Client: The target is myotubularin related protein 7: MEHIRTPKVENVRLVDRVSPKKAALGTLYLTATHVIFVENSPDTRKETWILHSQISTIEKQATTATGCPLLIRCKNFQIIQLIIPQERDCHDVYISLIRLARPGS

The starting nanobody, numbered sequentially: QVQLQESGGGLVQPGGSLRLSCAASGSTSSIGAMGWYRQAPGKQRELVAAIYLDGLTNYADSVKGRFTISRDNAKNTVYLQMNSLKPEDTAVYYCTAKDEYTLESYWGQGTQVTVSS

Folding the sequences together gives this model.
Amino acid sequence: MEHIRTPKVENVRLVDRVSPKKAALGTLYLTATHVIFVENSPDTRKETWILHSQISTIEKQATTATGCPLLIRCKNFQIIQLIIPQERDCHDVYISLIRLARPGS
Amino acid sequence: QVQLQESGGGLVQPGGSLRLSCAASGSTSSIGAMGWYRQAPGKQRELVAAIYLDGLTNYADSVKGRFTISRDNAKNTVYLQMNSLKPEDTAVYYCTAKDEYTLESYWGQGTQVTVSS
């Protein structure tokens, strides 16, 4: 699919903004319908699934030494921040999400 | 447990304003976010606005620019300032809160907002 430039990104940190002091390390997957984050925890393998149509806005923030932050606001009671290690991967994910989610701005 | 009490609803003409308040009581020290949902007759419940501990906010597209959420941390109270009200804003407005550790959601009983000439 031309809309998905990078279907899998490893070593992504996910922060649910309800719990901003916790970050989960895992792998990000982009599908035609969902953003999927799978934690690297050997005990639980917790998954976070976000339907593209539930995304309201996506904001790419300035890259720092710890990575490139993407802030995702959903149409429900959820704000998720992804910290992607490589700027190129961050850009590819951002472009893919803008096209797949079609956020209202 | 957390208890949420809404107030400030009522009847208002189109173009008018209302300010909703939601006071949280009980085990409030771990609330990570508070906000408002609304439900009109025959429609699904939808997010209106939310505010997080770090000051981030989230708004439905239909209310952006007209509604403003704010939080008084000292009183564990959130406010929804609703300006330029339209008939389509008519709904029961529910306060909600989410625990930052357990992610458990709490809900108020709702307050009616009616926008009619």
């Amino acid at each position: 699919m031309e809309h998905i430039r990078t279907p899998k990104v490893e070593n992504v940190r996910l922060v649910d903004r309800v719990s901003p002091k916790k970050a989960a390390l895992g792998t990000l997957y982009l599908t035609a319908t969902h953003v999927i984050f799978v934690e690297n925890s050997p005990d639980t393998r917790k998954e976070t699934w976000i339907l593209h149509s539930q995304i309201s806005t996506i904001e790419k923030q300035a890259t720092t030494a710890t990575g490139c932050p993407l802030l995702i606001r959903c149409k429900n009671f959820q704000i998720i921040q992804l910290i992607i290690p490589q700027e190129r991967d961050c850009h590819d994910v951002y472009i893919s999400l803008i096209r797949l989610a079609r956020p209202g701005s | 447990q957390v208890q949420l009490q809404e107030s400030g609803g009522g009847l208002v003409q189109p173009g008018g304003s209302l300010r909703l308040s939601c006071a949280a009581s009980g085990s409030t020290s771990s609330i990570g976010a508070m906000g408002w949902y609304r439900q009109a007759p025959g429609k699904q419940r939808e997010l209106v606005a939310a505010i997080y501990l770090d000051g981030l906010t989230n708004y439905a597209d239909s209310v952006k620019g007209r509604f403003t959420i704010s939080r008084d941390n000292a009183k564990n109270t959130v406010y929804l300032q609703m300006n330029s009200l339209k008939p389509e804003d008519t709904a029961v407005y529910y306060c909600t809160a989410k625990d930052e550790y357990t992610l458990e959601s709490y809900w108020g009983q709702g307050t009616q907002v009616t926008v009619s000439s």

Consultant: Every structure and outcome here is a model prediction, so experiments might show something different.

Client: I'd welcome your opinion on whether swapping the binder's Tyr52 to His, Thr96 to Asn, Glu100 to Thr and Leu103 to Gln pushes affinity up or down.

Consultant: Far down, by prediction, with no reliable pose. Tyr52 in CDR2 lies against the target's Arg17, Val18 and Ile79, while in CDR3 Thr96 meets Phe77, and Glu100 and Leu103 meet Val18. Losing nonpolar surface may hurt, but no single swap can be blamed.

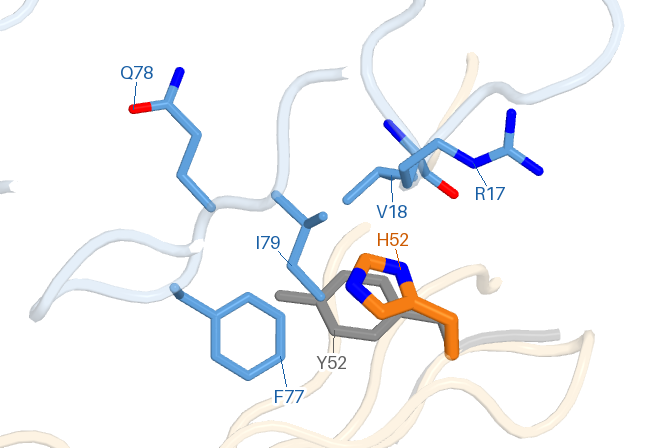
Tyr52 to His on the earlier pose near Arg17, Val18 and Ile79, with the old side chain gray, the new orange and target residues blue. Here and below, any dashes link polar atoms that lie close in one sampled model; some don't hold up in repeat predictions, and the text doesn't count them.

Client: Should I expect Met34 to Tyr, Tyr52 to Trp, Thr57 to Lys and Asn58 to Glu to boost binding?

Consultant: No, expect a steep decline and no dependable pose. In CDR2, Thr57's backbone hydrogen-bonds to the target's Arg73, and Asn58 bonds to the backbone of Cys74. Larger residues there, at 52 or at 34 in CDR1 might disturb that close fit.

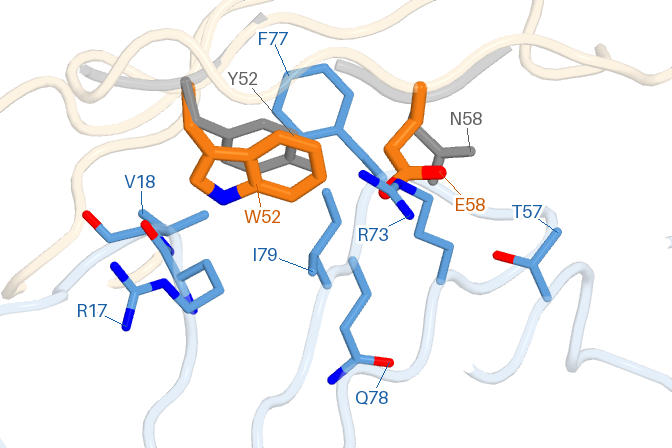
Tyr52 to Trp and Asn58 to Glu on the earlier pose, near the target's Arg17, Arg73 and Phe77.

Client: Say what Ser105 to Leu does to the interaction with the target.

Consultant: It tightens the predicted interaction, and this becomes the template, the design that further swaps build on. Ser105 in CDR3 has no steady contact, whereas leucine reaches the target's Phe77, and Lys98 gains a hydrogen bond to that residue's backbone. Covering the aromatic ring seems to outweigh contacts lost by the binder's Thr96, Glu100 and Leu103.

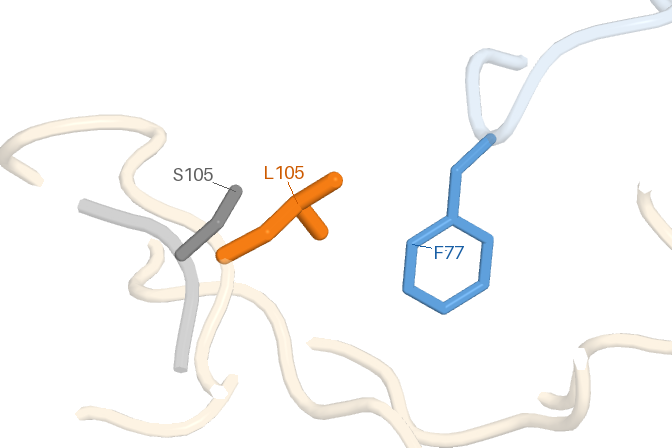
Ser105 to Leu beside the target's Phe77.

Client: If Lys98 to Arg were adopted, would it be worth keeping for binding purposes?

Consultant: No, predicted binding falls sharply, and the pose becomes uncertain. Lys98 in CDR3 rests against the target's Val18 and Phe77, besides making that hydrogen bond. Arginine keeps the charge, so its broader tip may be the difficulty.

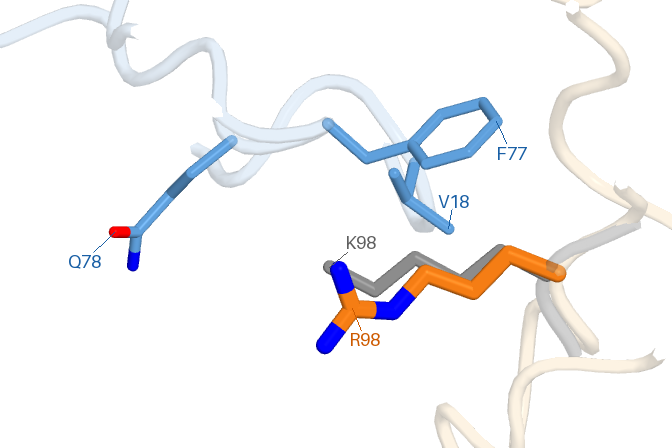
Lys98 to Arg near the target's Val18 and Phe77.

Client: Could you tell me how binding shifts, if at all, with Met34 to Glu, Asp54 to Gly, Leu56 to Phe and Glu100 to Arg?

Consultant: It shifts far downward in the model, leaving no credible pose. In CDR2, Asp54 forms a salt bridge with the target's Arg17, and Leu56 nestles against Arg17, Leu71 and Ile79. Glycine cannot make that bridge, though the other swaps may also contribute.

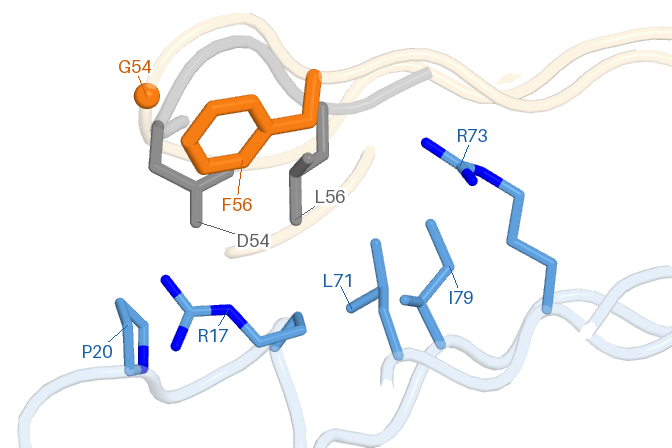
Leu56 to Phe and Asp54 to Gly on the earlier pose, near the target's Arg17, Leu71 and Ile79.

Client: In your opinion, does Glu100 to Arg alone push affinity up or down?

Consultant: Down, the prediction says. Glutamate touches the target's Val18 and Ser19, but arginine keeps only Val18, and the binder's Leu56 loses Leu71. New contacts from Tyr52 and Thr96 to the target's Phe77 apparently don't compensate.

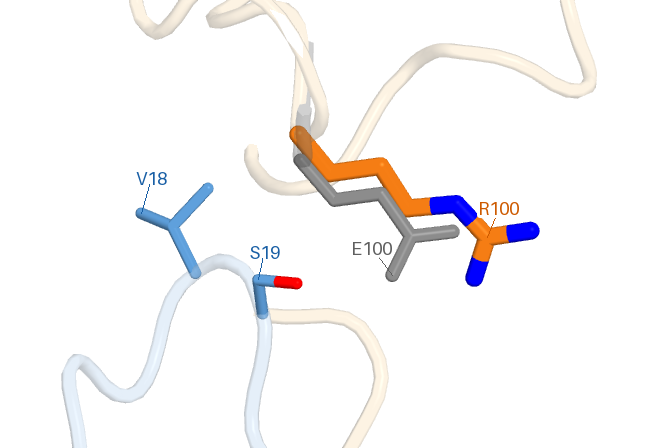
Glu100 to Arg beside the target's Val18 and Ser19.

Client: Should I expect Glu100 to Asp to boost binding?

Consultant: No, expect a large drop, with no trustworthy pose. Aspartate keeps the charge but is one carbon shorter, so reaching the target's Val18 and Ser19 may matter more than being acidic.

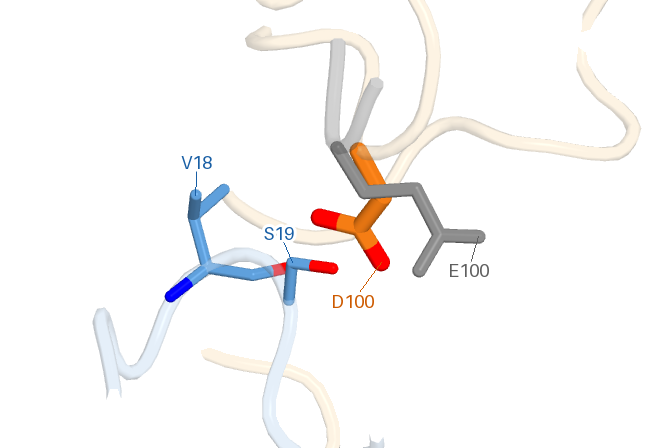
Glu100 to Asp on the earlier pose, by the target's Val18 and Ser19.

Client: Say what Asp54 to Glu does to the interaction.

Consultant: It tightens it in the model, so the template now includes Glu54. The salt bridge to the target's Arg17 persists, and the longer side chain may let CDR2 settle differently. The binder's Leu53 gains Pro20, and Tyr52 and Thr96 gain Phe77, although Tyr52 leaves Arg17 and Lys98 loses its hydrogen bond.

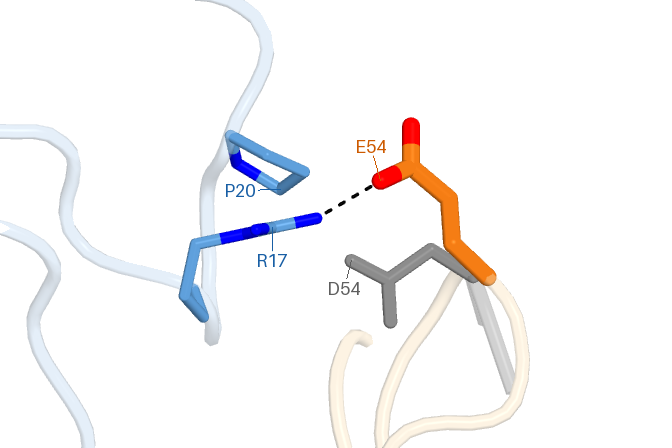
Asp54 to Glu near the target's Arg17 and Pro20.

Client: Would Tyr52 to Glu, Glu54 to Gln, Glu100 to Tyr and Leu105 to Phe be worth keeping?

Consultant: No, predicted binding declines greatly, and the binder docks differently. Glu52 takes over the salt bridge to the target's Arg17, but loses tyrosine's contacts with Val18, Phe77 and Ile79 and its hydrogen bond to Phe77's backbone. Gln54 only grazes the target, Tyr100 bonds to Gln81, and Phe105 sits by Ser19 and Pro20. A salt bridge seemingly cannot replace the packing around Phe77.

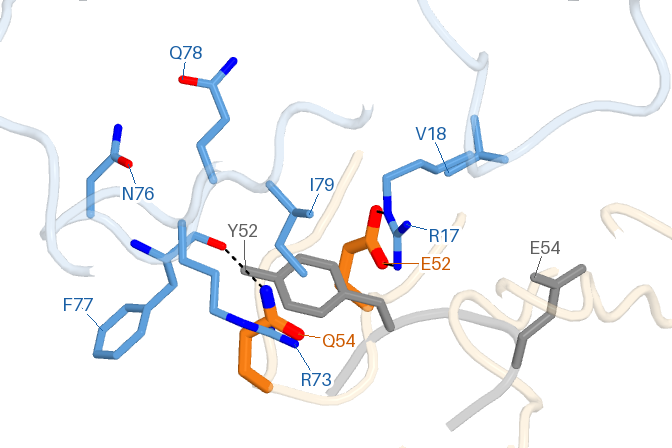
Tyr52 to Glu and Glu54 to Gln, with the target's Arg17, Phe77 and Ile79.

Client: How does binding shift, if at all, with Thr28 to Val, Leu53 to Lys, Asp99 to Gln and Glu100 to Met?

Consultant: It shifts upward by prediction, and all four join the template. Val28 in CDR1 and Gln99 in CDR3 make no steady contact, while Lys53 and Met100 keep their predecessors' contacts with the target's Pro20 and Ser19. The neighboring Tyr101 now lies against Ser19 and hydrogen-bonds to it and to Pro20's backbone. CDR3 may sit better with two fewer acids, but the credit can't be divided.

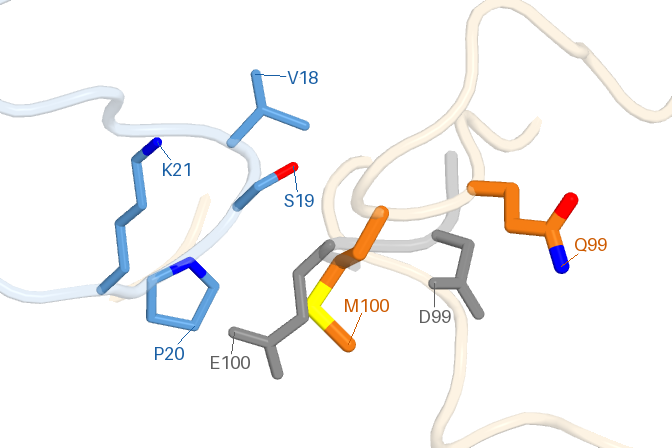
Glu100 to Met and Asp99 to Gln near the target's Val18, Ser19 and Pro20.

Client: I'd welcome your view on whether Gly32 to Pro, Gly35 to Pro, Tyr52 to Leu and Thr96 to Ile push affinity up or down.

Consultant: Well down, the model says, and it finds no firm pose. Both CDR1 glycines only brush the target, but prolines could strain the binder's backbone. Leucine also lacks the hydroxyl with which Tyr52 can bond to the target's Phe77.

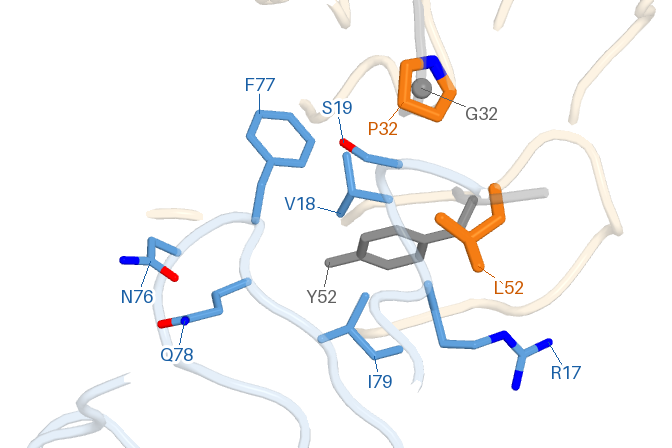
Tyr52 to Leu and Gly32 to Pro on the earlier pose, near the target's Val18, Phe77 and Ile79.

Client: Should I expect Leu105 to Lys to boost binding?

Consultant: No, expect a decline. Lysine still touches the target's Phe77, but the binder's Leu47 and Tyr52 stop packing against it and Tyr101 loses its bond to Pro20. Despite gains elsewhere, including a hydrogen bond from the framework's Tyr37, the ring appears to prefer an uncharged, greasy neighbor.

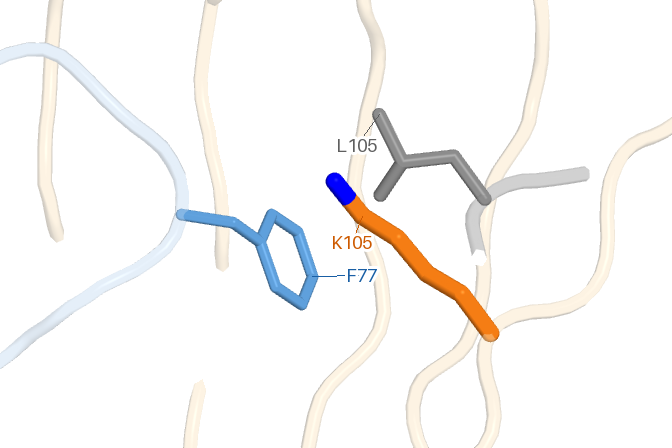
Leu105 to Lys beside the target's Phe77.

Client: Say what Lys98 to Trp does to the interaction.

Consultant: It loosens the predicted interaction drastically, and no convincing pose remains. Lysine's slender chain runs alongside the target's Phe77. Taken with the arginine result, this suggests little room for anything wider.

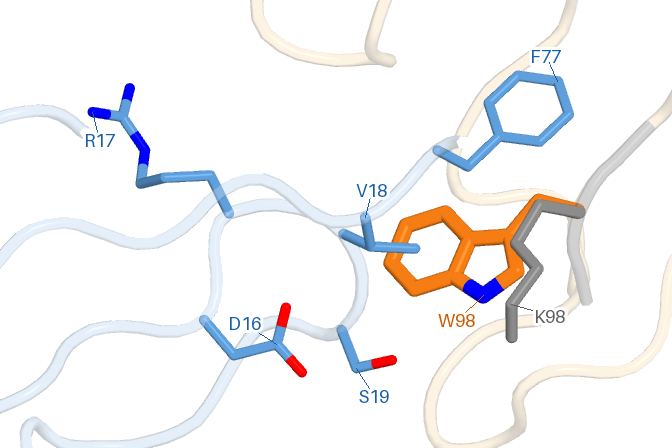
Lys98 to Trp on the earlier pose, near the target's Val18 and Phe77.

Client: If Tyr101 to Asn were adopted, would it be worth keeping?

Consultant: Not especially; predicted binding barely changes, so the template keeps tyrosine. Asparagine gives up the packing against the target's Ser19 and the bond to Pro20, but retains the backbone hydrogen bond to Ser19. The main chain seems to matter more here than the ring.

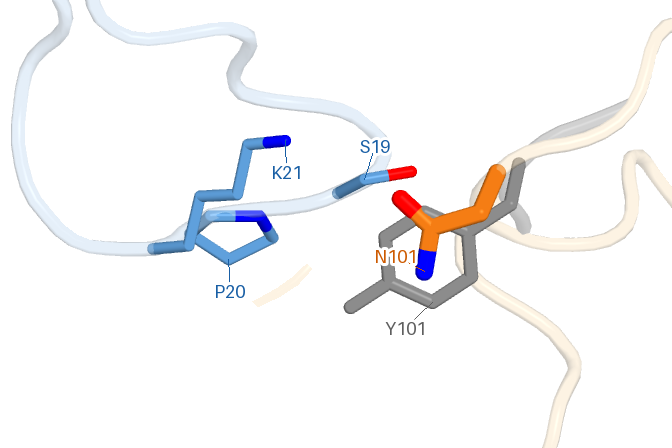
Tyr101 to Asn beside the target's Ser19 and Pro20.

Client: Could you tell me how binding shifts with Ala50 to Ser?

Consultant: It shifts steeply downward in the prediction, without a reliable pose. Ala50 in CDR2 presses its methyl group against the target's Phe77. Serine adds only a hydroxyl, but burying one without a hydrogen-bond partner can be costly, which may be the problem here.

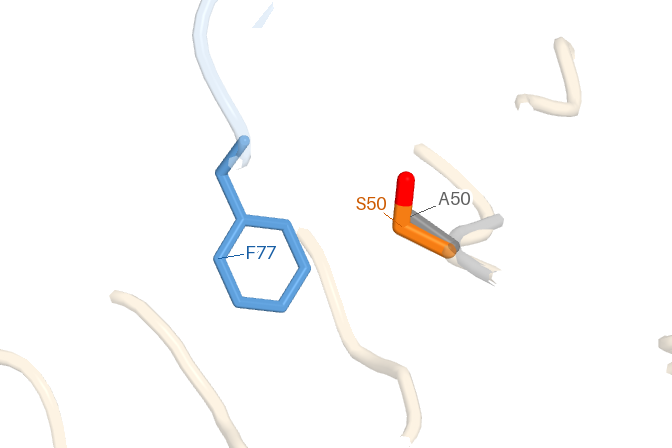
Ala50 to Ser on the earlier pose, beside the target's Phe77.

Client: In your opinion, do Glu54 to Ala, Leu56 to Gly, Asn58 to Tyr and Tyr101 to Gln push affinity up or down?

Consultant: Far down, as computed, with the pose unresolved. The first two remove side chains that hold the target's Arg17, and the third replaces the one bonded to Cys74's backbone. Since position 101 tolerates asparagine, I suspect CDR2, though this trial can't establish that.

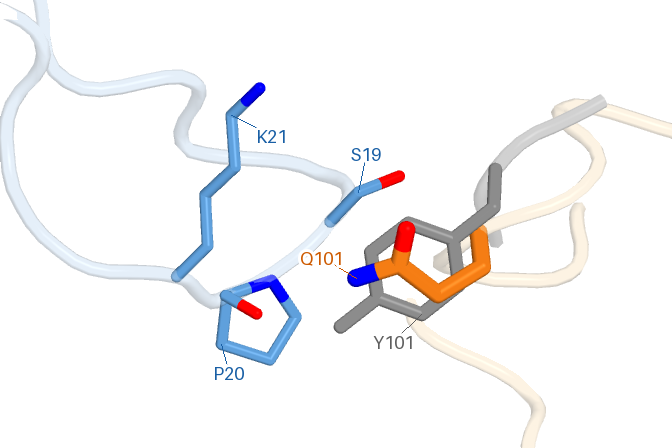
Tyr101 to Gln on the earlier pose, near the target's Ser19 and Pro20.

Client: Should I expect Tyr52 to Glu, Leu56 to Ile, Tyr101 to Thr and Leu105 to Phe to boost binding?

Consultant: No, expect a severe decline and no settled pose. Glutamate puts a charge where tyrosine meets the target's nonpolar Val18, Phe77 and Ile79, and phenylalanine at 105 could crowd Phe77. Neither is tried alone, so both are only suspects.

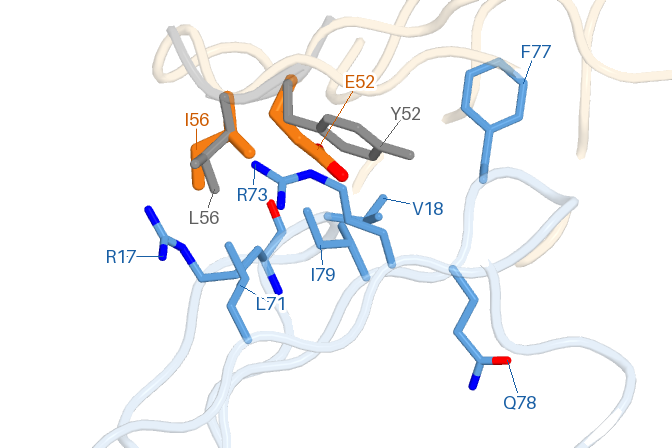
Tyr52 to Glu and Leu56 to Ile on the earlier pose, near the target's Arg17, Phe77 and Ile79.

Client: Say what Gly32 to Met does to the interaction.

Consultant: It loosens it greatly in the model, which cannot place the binder with confidence. Gly32 only skims the target's Val18, so lost contacts don't explain this. CDR1 may need glycine's flexibility or lack space for a side chain.

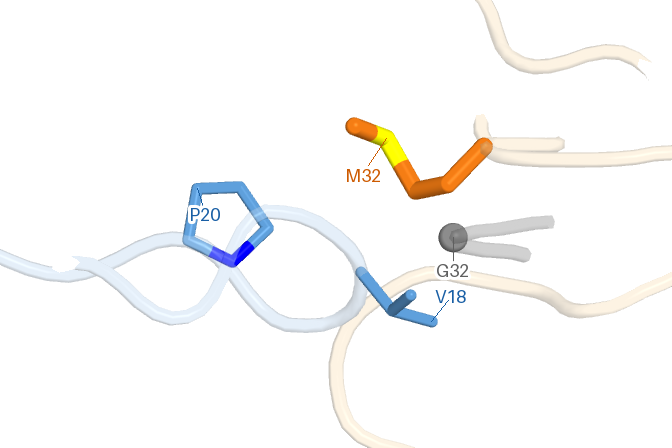
Gly32 to Met on the earlier pose, near the target's Val18 and Pro20.

Client: Would Thr57 to Ile, Met100 to Phe, Tyr101 to Phe and Leu105 to Ala be worth keeping?

Consultant: No, predicted binding falls a long way, with no dependable pose. Alanine probably cannot cover the target's Phe77 as leucine does, and a rigid ring at 100 may fit poorly against Ser19. The individual effects remain unknown.

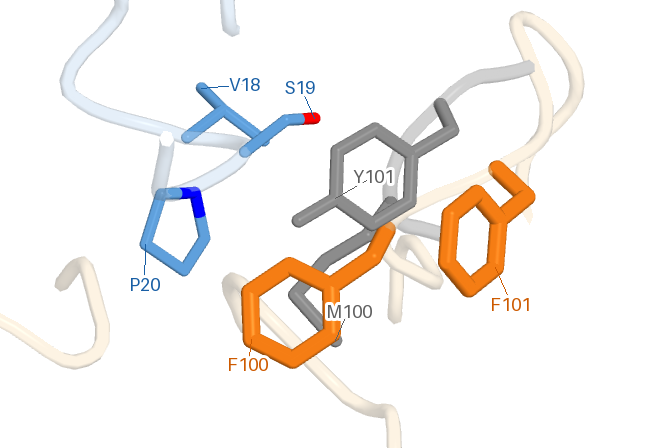
Tyr101 to Phe and Met100 to Phe on the earlier pose, near the target's Ser19 and Pro20.

Client: Which design is best overall?

Consultant: The template carrying Thr28 to Val, Leu53 to Lys, Asp54 to Glu, Asp99 to Gln, Glu100 to Met and Ser105 to Leu. It is predicted to bind far better than the start, with a confidently modelled interface.

Its sequence is: QVQLQESGGGLVQPGGSLRLSCAASGSVSSIGAMGWYRQAPGKQRELVAAIYKEGLTNYADSVKGRFTISRDNAKNTVYLQMNSLKPEDTAVYYCTAKQMYTLELYWGQGTQVTVSS

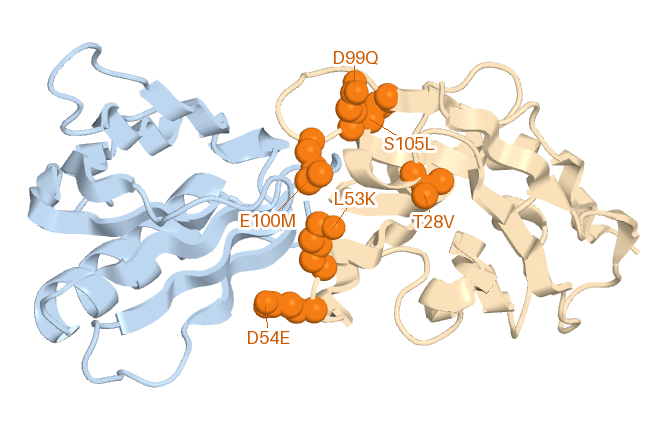
The final complex, with the target pale blue, the binder pale orange and side chains that differ from the start as orange spheres.

Client: What does this target want from a binder?

Consultant: Above all, the predictions favor a snug, largely nonpolar pocket for the target's Phe77, lined by the binder's Ala33, Tyr37, Leu47, Ala50, Tyr52, Thr96, Lys98 and Leu105. That means alanine at 50, a slender lysine at 98 and leucine at 105. Tyrosine at 52 looks worth keeping, though it is only ever replaced alongside other swaps.

Around that pocket, they favor glutamate at 54 and leucine at 56 against the target's Arg17, with the binder's Thr57 and Asn58 hydrogen-bonding to Arg73 and Cys74. The target's Ser19 is served by a long, flexible residue such as methionine at 100 and by the backbone at 101, where tyrosine and asparagine do about equally well.

They disfavor a hydroxyl at 50, a charge at 105, extra bulk at 32 or 98, and aspartate or arginine at 100.